# Fitting a minibinder to a Ruminococcus DUF4375 protein

The starting design is an 86-residue minibinder that lays its third and fourth helices against a largely helical surface of its target, a DUF4375 domain-containing protein from Ruminococcus. All structures and outcomes here are computational predictions, untested at the bench.

Target: MNSIWNDYKEDLLEKEYLDAEEIFIAVFSETYRHTSPNAKLFTDLYNWYTCGIEDGMYQFFEFEYRTIDSLSDLGRVVKTYLGDSAYDCFQKCITTLMPLVYSDSPDSAAIDEISESMDAFFTKNEKALLHGIKIYLLEEGDKIAAEIGW

Starting design: SIEELIKKLIKLIIKIIEEAGLSDEETEKLVKAFFDAIGGEGMKELRHILKKIIKKHRDDPEVMDLIKEFLQTMYKYLKEVRKANQ

Computed backbone of the complex, before any changes:
Amino acid sequence: MNSIWNDYKEDLLEKEYLDAEEIFIAVFSETYRHTSPNAKLFTDLYNWYTCGIEDGMYQFFEFEYRTIDSLSDLGRVVKTYLGDSAYDCFQKCITTLMPLVYSDSPDSAAIDEISESMDAFFTKNEKALLHGIKIYLLEEGDKIAAEIGW
Amino acid sequence: SIEELIKKLIKLIIKIIEEAGLSDEETEKLVKAFFDAIGGEGMKELRHILKKIIKKHRDDPEVMDLIKEFLQTMYKYLKEVRKANQ
């Protein structure tokens, strides 16, 4: 009997790029973040990506950042699976944008300017980033599935 | 069956609306996005709305369990539709 993960893994092997909707629906709902450290790490990566491509990077700090267990682990998987350019963007996000967002006197113009340049990076690189997320799932997905009972 | 999966998805949407306390405006958007998705218009808007609900209700296990079951059922539905089109 195939599990949900085995069916999804077979679909992933046939695809060049991972469909973002299938990532959200099939495997890495935020509902698993409390029961699996590896699902949580993937969810943090996916939420960083979706904040960049759709919501605006500001929302990552508003909704997601407070729940991240290890920024170094997140940075490592960004570099490993999304590449050096994405890692540079991630480091700029932490070193430049985060201090502006959490300032006692936030500079809205500076936040908007930096967030817009980051949004452009995600839009330009969408297919490559989704390919990297697919590779992450193919390499780590068995471990995640075991932890979440899929 | 595909029909049984749709009926289950509708029941889950109703429960999510009730447990998450969606406004009338939020409800209208979610319902439209759901029927658009099962009608073949794509999942993007439905995913966006569910993500917002998840962000607001992360610490509410009743809402999160319903969303989990909805997503698992939606995956089964998409698989069955794909099989039917082969």

The site is acidic. On binder helix 3, R47 forms a salt bridge with target E54, while K51 and K55 pair with target D55. In the following loop, R58 bridges target E30 and E64. On helix 4, M64 and K68 rest against target T31, Y75 lies on target I4 and Y8, and K79 and R82 pair with target D11. Each round mutates the best binder so far, called the reference.

## Round 1

K55M+Y75A+K79H leaves predicted affinity about level. M55 still touches target F63 but gives up polar bonds to target D55 and Q59, A75 loses the tyrosine's packing and hydrogen bonds, and H79 trades a salt bridge for contact with target D7. The lost interactions seem dispensable here, or compensated. The reference is unchanged.

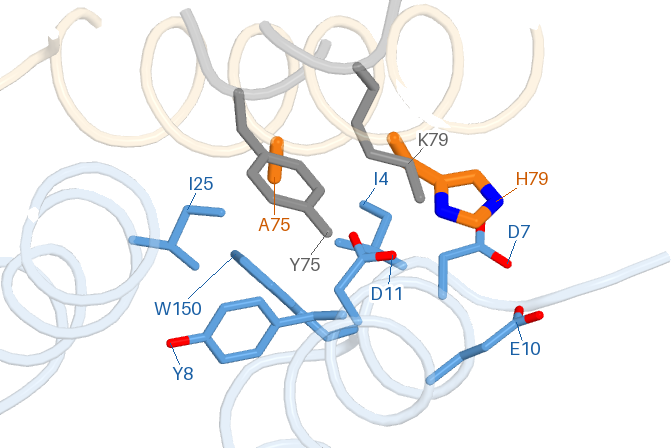
Y75A and K79H near target I4, D7, Y8 and D11, with old side chains gray, new ones orange and target residues blue. Each close-up shows one of several predicted models, with close polar atoms joined by dashes; the description keeps to bonds found in a majority of the models.

## Round 2

With R58T+K68L+Y75E, predicted affinity falls, and the mutations are dropped. The variant cannot be placed reliably. Removing two positive charges, including the arginine bridging target E30 and E64, while adding a carboxylate near target D11 probably suits this acidic surface poorly.

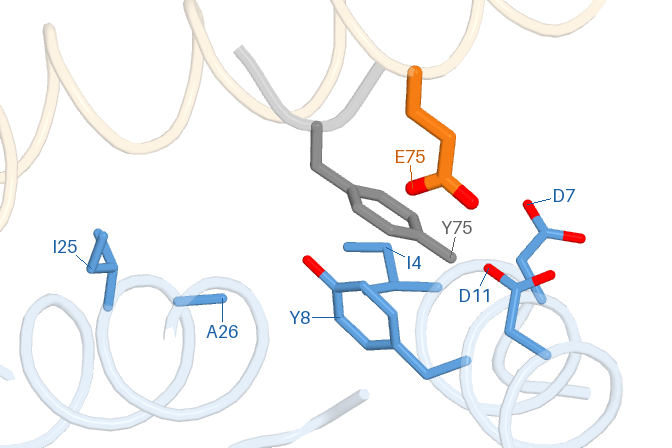
Y75E near target I4, D7, Y8 and D11.

## Round 3

Predicted affinity decreases with R47P+H48N, so the reference stands. Binder H48 only grazes the target, but R47 supplies a salt bridge and packs against target E21. Proline may also distort helix 3, although the variant's binding mode is too uncertain to tell.

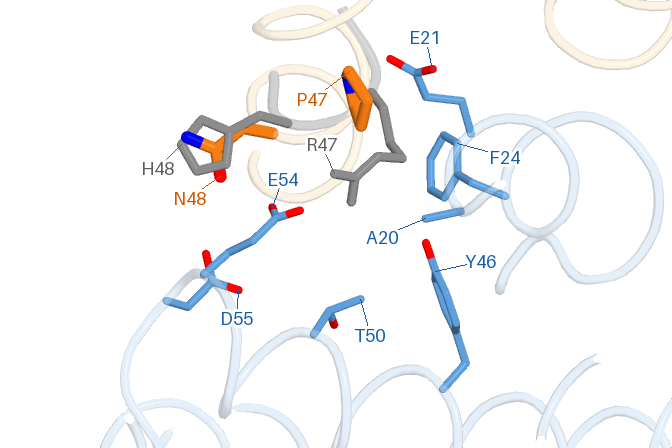
R47P and H48N overlaid on the reference pose, near target E21, E54 and D55.

## Round 4

K51N+M64K+Y75F makes predicted affinity fall and is set aside. No dependable complex emerges. Asparagine cannot reproduce the salt bridge to target D55, lysine brings charge to the packing against target T31, and phenylalanine lacks the hydroxyl for bonding to target Y8 and D11. Any of these could contribute.

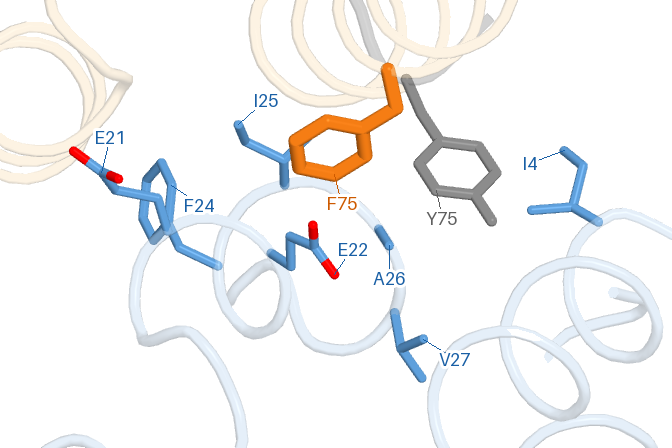
Y75F overlaid on the reference pose, with target I4, F24 and I25.

## Round 5

For R47K+M64R+Y75F, predicted affinity decreases, leaving the reference in place. The new contacts are uncertain, though lysine retains the charge that pairs with target E54. This round and the previous one both combine Y75F with a basic residue at binder position 64, so their effects cannot be separated.

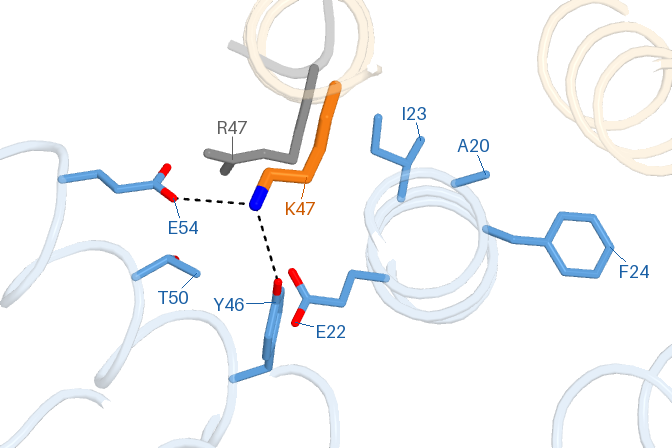
R47K among target A20, I23, F24 and E54.

## Round 6

M64Q+K79I, both on helix 4, brings a fall in predicted affinity and is not kept. The residue against target T31 becomes polar, and the one facing target D11 becomes hydrophobic. Without a trustworthy pose the cause is unclear, especially as round 1 tolerates losing the same salt bridge.

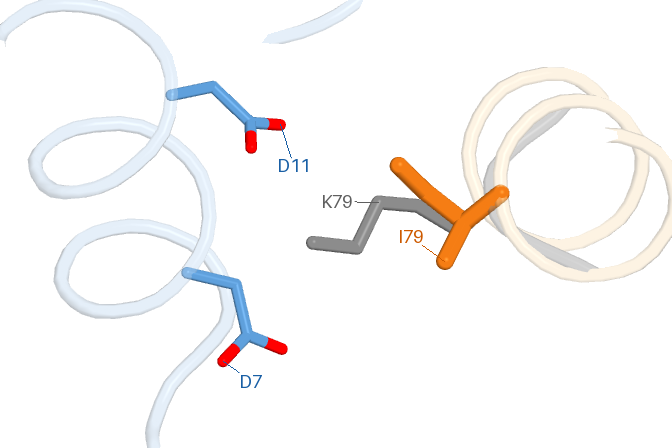
K79I superimposed on the reference pose beside target D7 and D11.

## Round 7

Predicted affinity falls with K44H+H48F+K51F, and the reference holds. Binder K44 and H48 only skim the target, whereas K51 bonds to target T50 and D55. The variant finds no clear placement, perhaps because helix 3 sheds two positive charges beside an acidic patch.

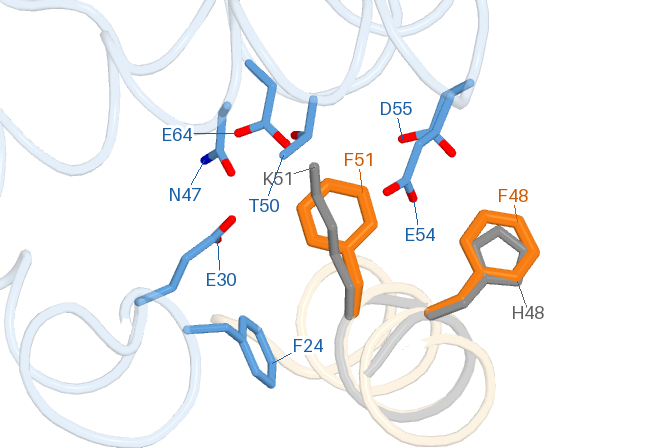
K51F and H48F overlaid on the reference pose, near target N47, T50, E54 and D55.

## Round 8

R47Q+L50G+K55L decreases predicted affinity and is discarded. Its docking is unresolved, but neutral side chains cannot maintain the salt bridges to target E54 and D55. Binder L50 has no consistent target contact here, yet glycine in its place could loosen helix 3.

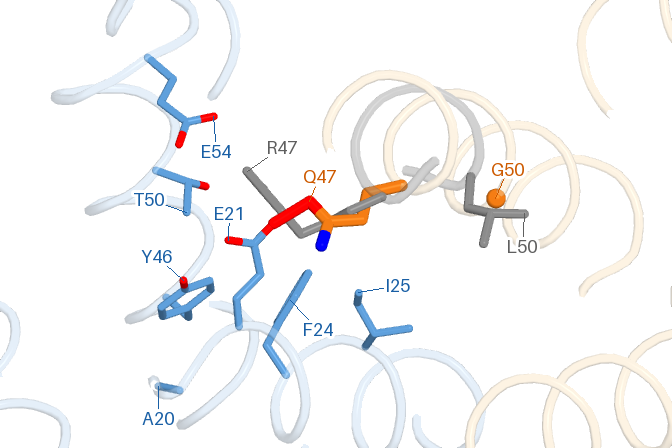
R47Q and L50G with target E21, F24, Y46 and E54.

## Round 9

With R47E+K68D+K79E, predicted affinity falls, and the starting design remains the reference. No convincing pose results. Repulsion is a plausible cause, since these charge reversals put carboxylates where the binder otherwise pairs with target E54 and D11.

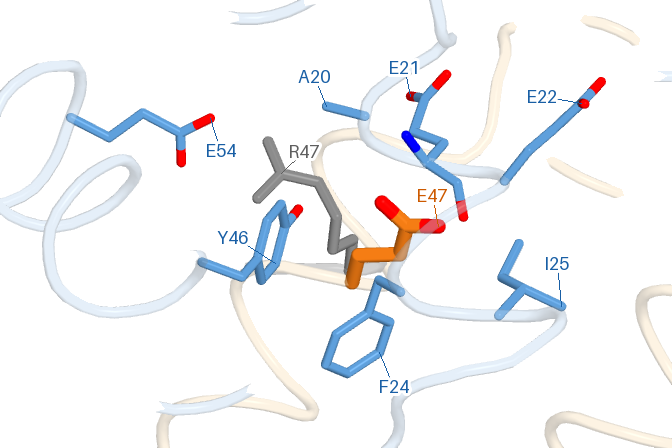
R47E superimposed on the reference pose, near target E21, E22 and E54.

## Round 10

Predicted affinity rises with R47Y+H48R+K68R, which becomes the reference. Y47 packs against target I23 and F24, while R48 takes over the salt bridge to target E54. R68 keeps the packing on target T31 and Y32 and adds hydrogen bonds to that threonine's side chain and backbone.

The binder shifts, and its K51 and K79 lose their salt bridges to target D55 and D11. Covering hydrophobic surface while a neighbor preserves the charge pair looks favorable, but no single mutation can be credited.

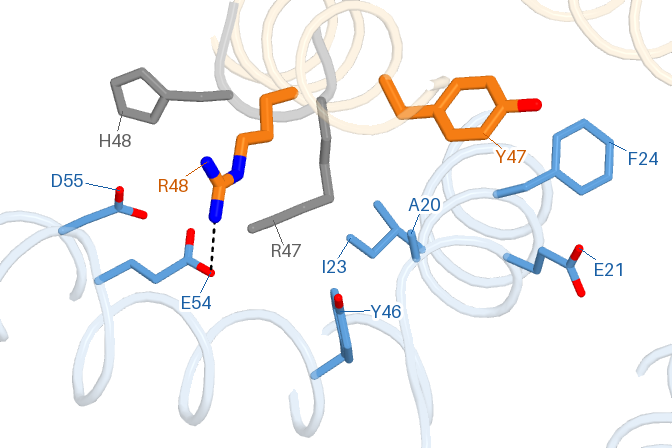
R47Y and H48R beside target I23, F24 and E54.

## Round 11

R48K+L71Q+R82W makes predicted affinity fall sharply and is rejected. In the reference, L71 on helix 4 sits against target F24, V27 and F28, where a polar amide is likely costly. Lysine may also reach target E54 less well, while binder R82 has no stable contact to lose. The variant's own placement is uncertain.

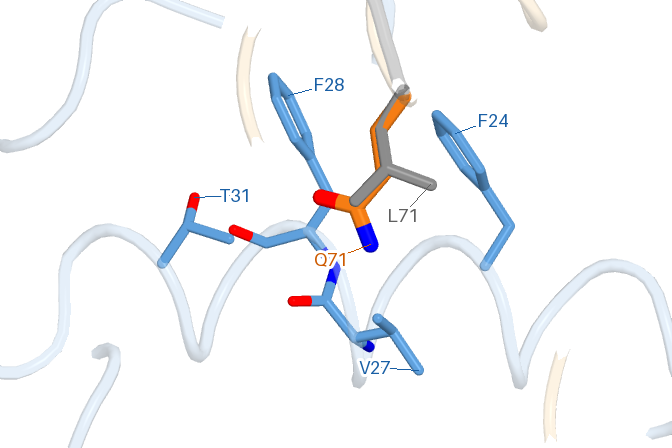
L71Q overlaid on the reference pose, facing target F24, V27, F28 and T31.

## Round 12

Under R48H+K55R+R68K, predicted affinity decreases, so the reference stays. The two reversions remove the salt bridge to target E54 and the hydrogen bonds to target T31. R55 adds a bridge to target E64, apparently without making up the difference. This suggests that at least one arginine from round 10 matters.

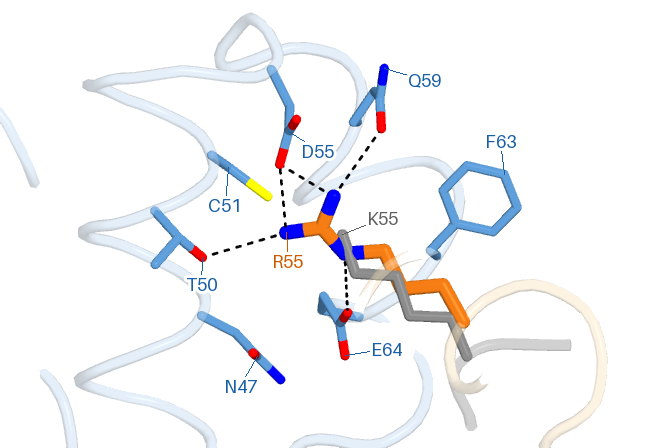
K55R near target D55, Q59, F63 and E64.

## Round 13

K51F+M64N+Q72V increases predicted affinity, and all three mutations carry forward. F51 exchanges the lysine's hydrogen bonds to target N47 and T50 for broad packing against target A26, V27, E30, Y46 and N47. Nearby, binder Y47 now reaches target A20, and binder L50 meets target V27. On helix 4, N64 and V72 preserve contacts with target T31 and F28, respectively.

The ring is an appealing explanation, though it is not tested alone. K51F also appears in round 7, where predicted affinity falls, so its surroundings probably matter.

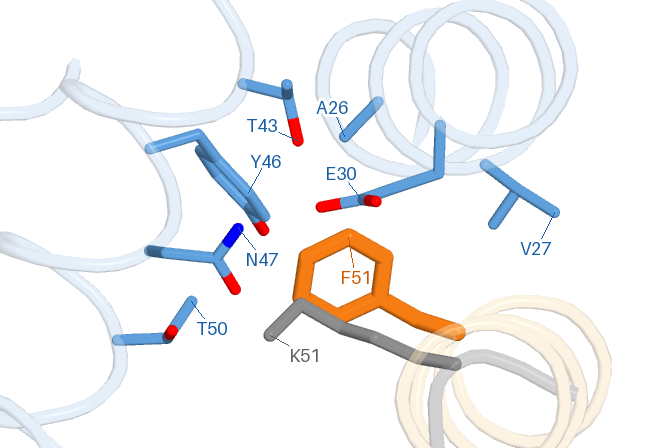
K51F among target A26, V27, E30, Y46 and N47.

## Round 14

Predicted affinity falls steeply with Y47I+R48L+F51Y, and the reference is retained. No reliable arrangement emerges. Isoleucine removes the ring lying on target A20, I23 and F24, leucine cannot form a salt bridge with target E54, and the added hydroxyl at binder position 51 may be hard to accommodate.

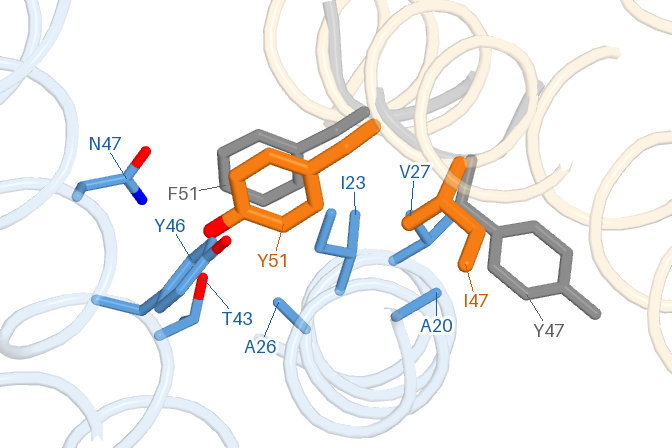
F51Y and Y47I overlaid on the reference pose, with target A20, I23, V27 and Y46.

## Round 15

F51L+R58H+K79Q produces a large decrease in predicted affinity and is dropped. The pose is in doubt, but leucine offers less packing surface than the ring. The other mutations likely forfeit salt bridges from binder R58 to target E30 and E64, and from binder K79 to its current partner, target D7.

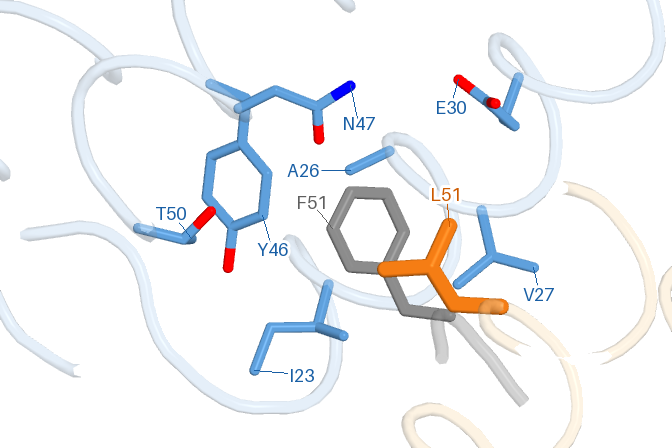
F51L beside target A26, V27, E30 and Y46.

## Round 16

With F51I+R68M, predicted affinity falls far below the reference, which stands. I51 holds no lasting target contact, and M68 leaves target F28, T31 and Y32 for target W150. The binder moves, drawing its Y47 away from target A20 and I23. Both helices appear to lose an anchor at once.

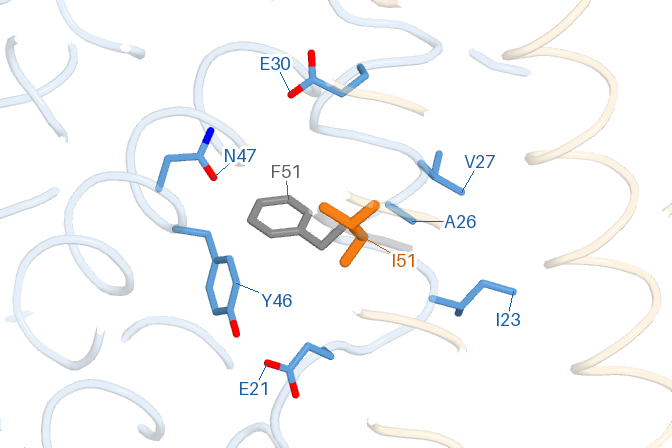
F51I with target A26, V27, Y46 and N47.

## Round 17

Predicted affinity decreases greatly with F51S+I54L+R82P, so none is kept. S51 merely brushes target V27, whereas L54, also on helix 3, keeps the isoleucine's contacts with target E30 and T31. P82 loses a salt bridge to target D11 and may disturb helix 4. Hydrogen bonds to target N47 and H34 vanish too, consistent with a generally loosened interface.

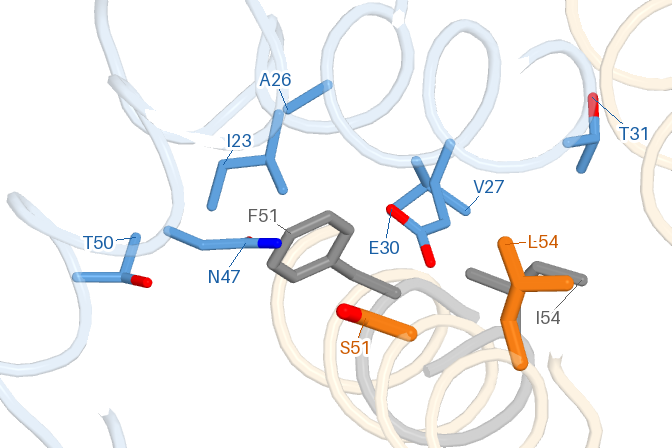
F51S and I54L near target V27, E30, T31 and N47.

## Round 18

K15Q+I54A brings a rise in predicted affinity and becomes the reference. A54 still touches target E30 but releases target T31, and binder K55 now packs against that glutamate too. A smaller side chain may let its neighbors settle. Binder position 15, on helix 1, has no persistent target contact before or after, but an indirect contribution cannot be excluded.

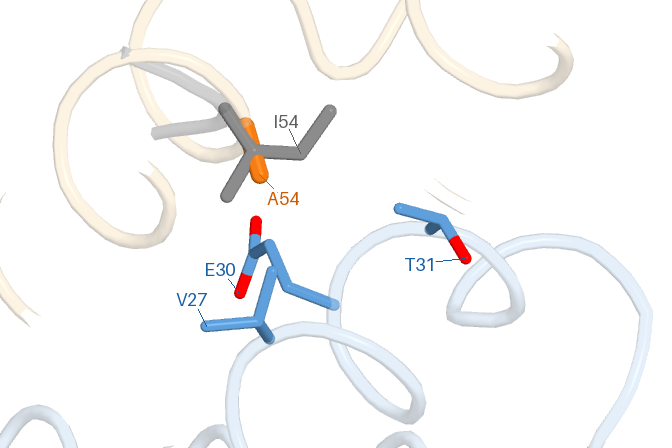
I54A beside target V27, E30 and T31.

## What the target wants

The best design is that of round 18, carrying K15Q+R47Y+H48R+K51F+I54A+M64N+K68R+Q72V. Its predicted affinity is far above the starting design's, and its interface is modelled with confidence.

Final design: SIEELIKKLIKLIIQIIEEAGLSDEETEKLVKAFFDAIGGEGMKELYRILFKIAKKHRDDPEVNDLIREFLVTMYKYLKEVRKANQ

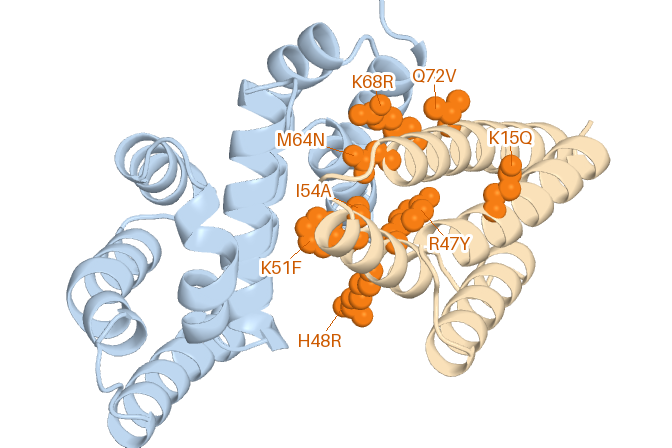
The final complex, with the target pale blue, the binder pale orange and side chains that differ from the start as orange spheres.

The predictions favor a hydrophobic center bordered by positive charge. On binder helix 3, that means tyrosine at 47 over target A20, I23 and F24, and phenylalanine at 51 against target A26, V27 and Y46, with alanine sufficient at binder position 54. On helix 4, L71 and V72 extend the nonpolar contact across target F28.

Around this center, the favored binder has arginines at 48 for target E54, at 58 for target E30 and E64, and at 68 for hydrogen bonds to target T31. Binder K55, Y75 and K79 add further polar contacts, though the starting design tolerates their joint replacement.

The predictions disfavor combinations that put acidic residues on the binding face, proline or glycine in the contacting helices, or a polar residue at binder position 71. Once binder F51 is seated, every variant replacing it, whether with tyrosine, leucine, isoleucine or serine, shows a large fall in predicted affinity. Because the mutations always come in groups, each positional preference remains an inference.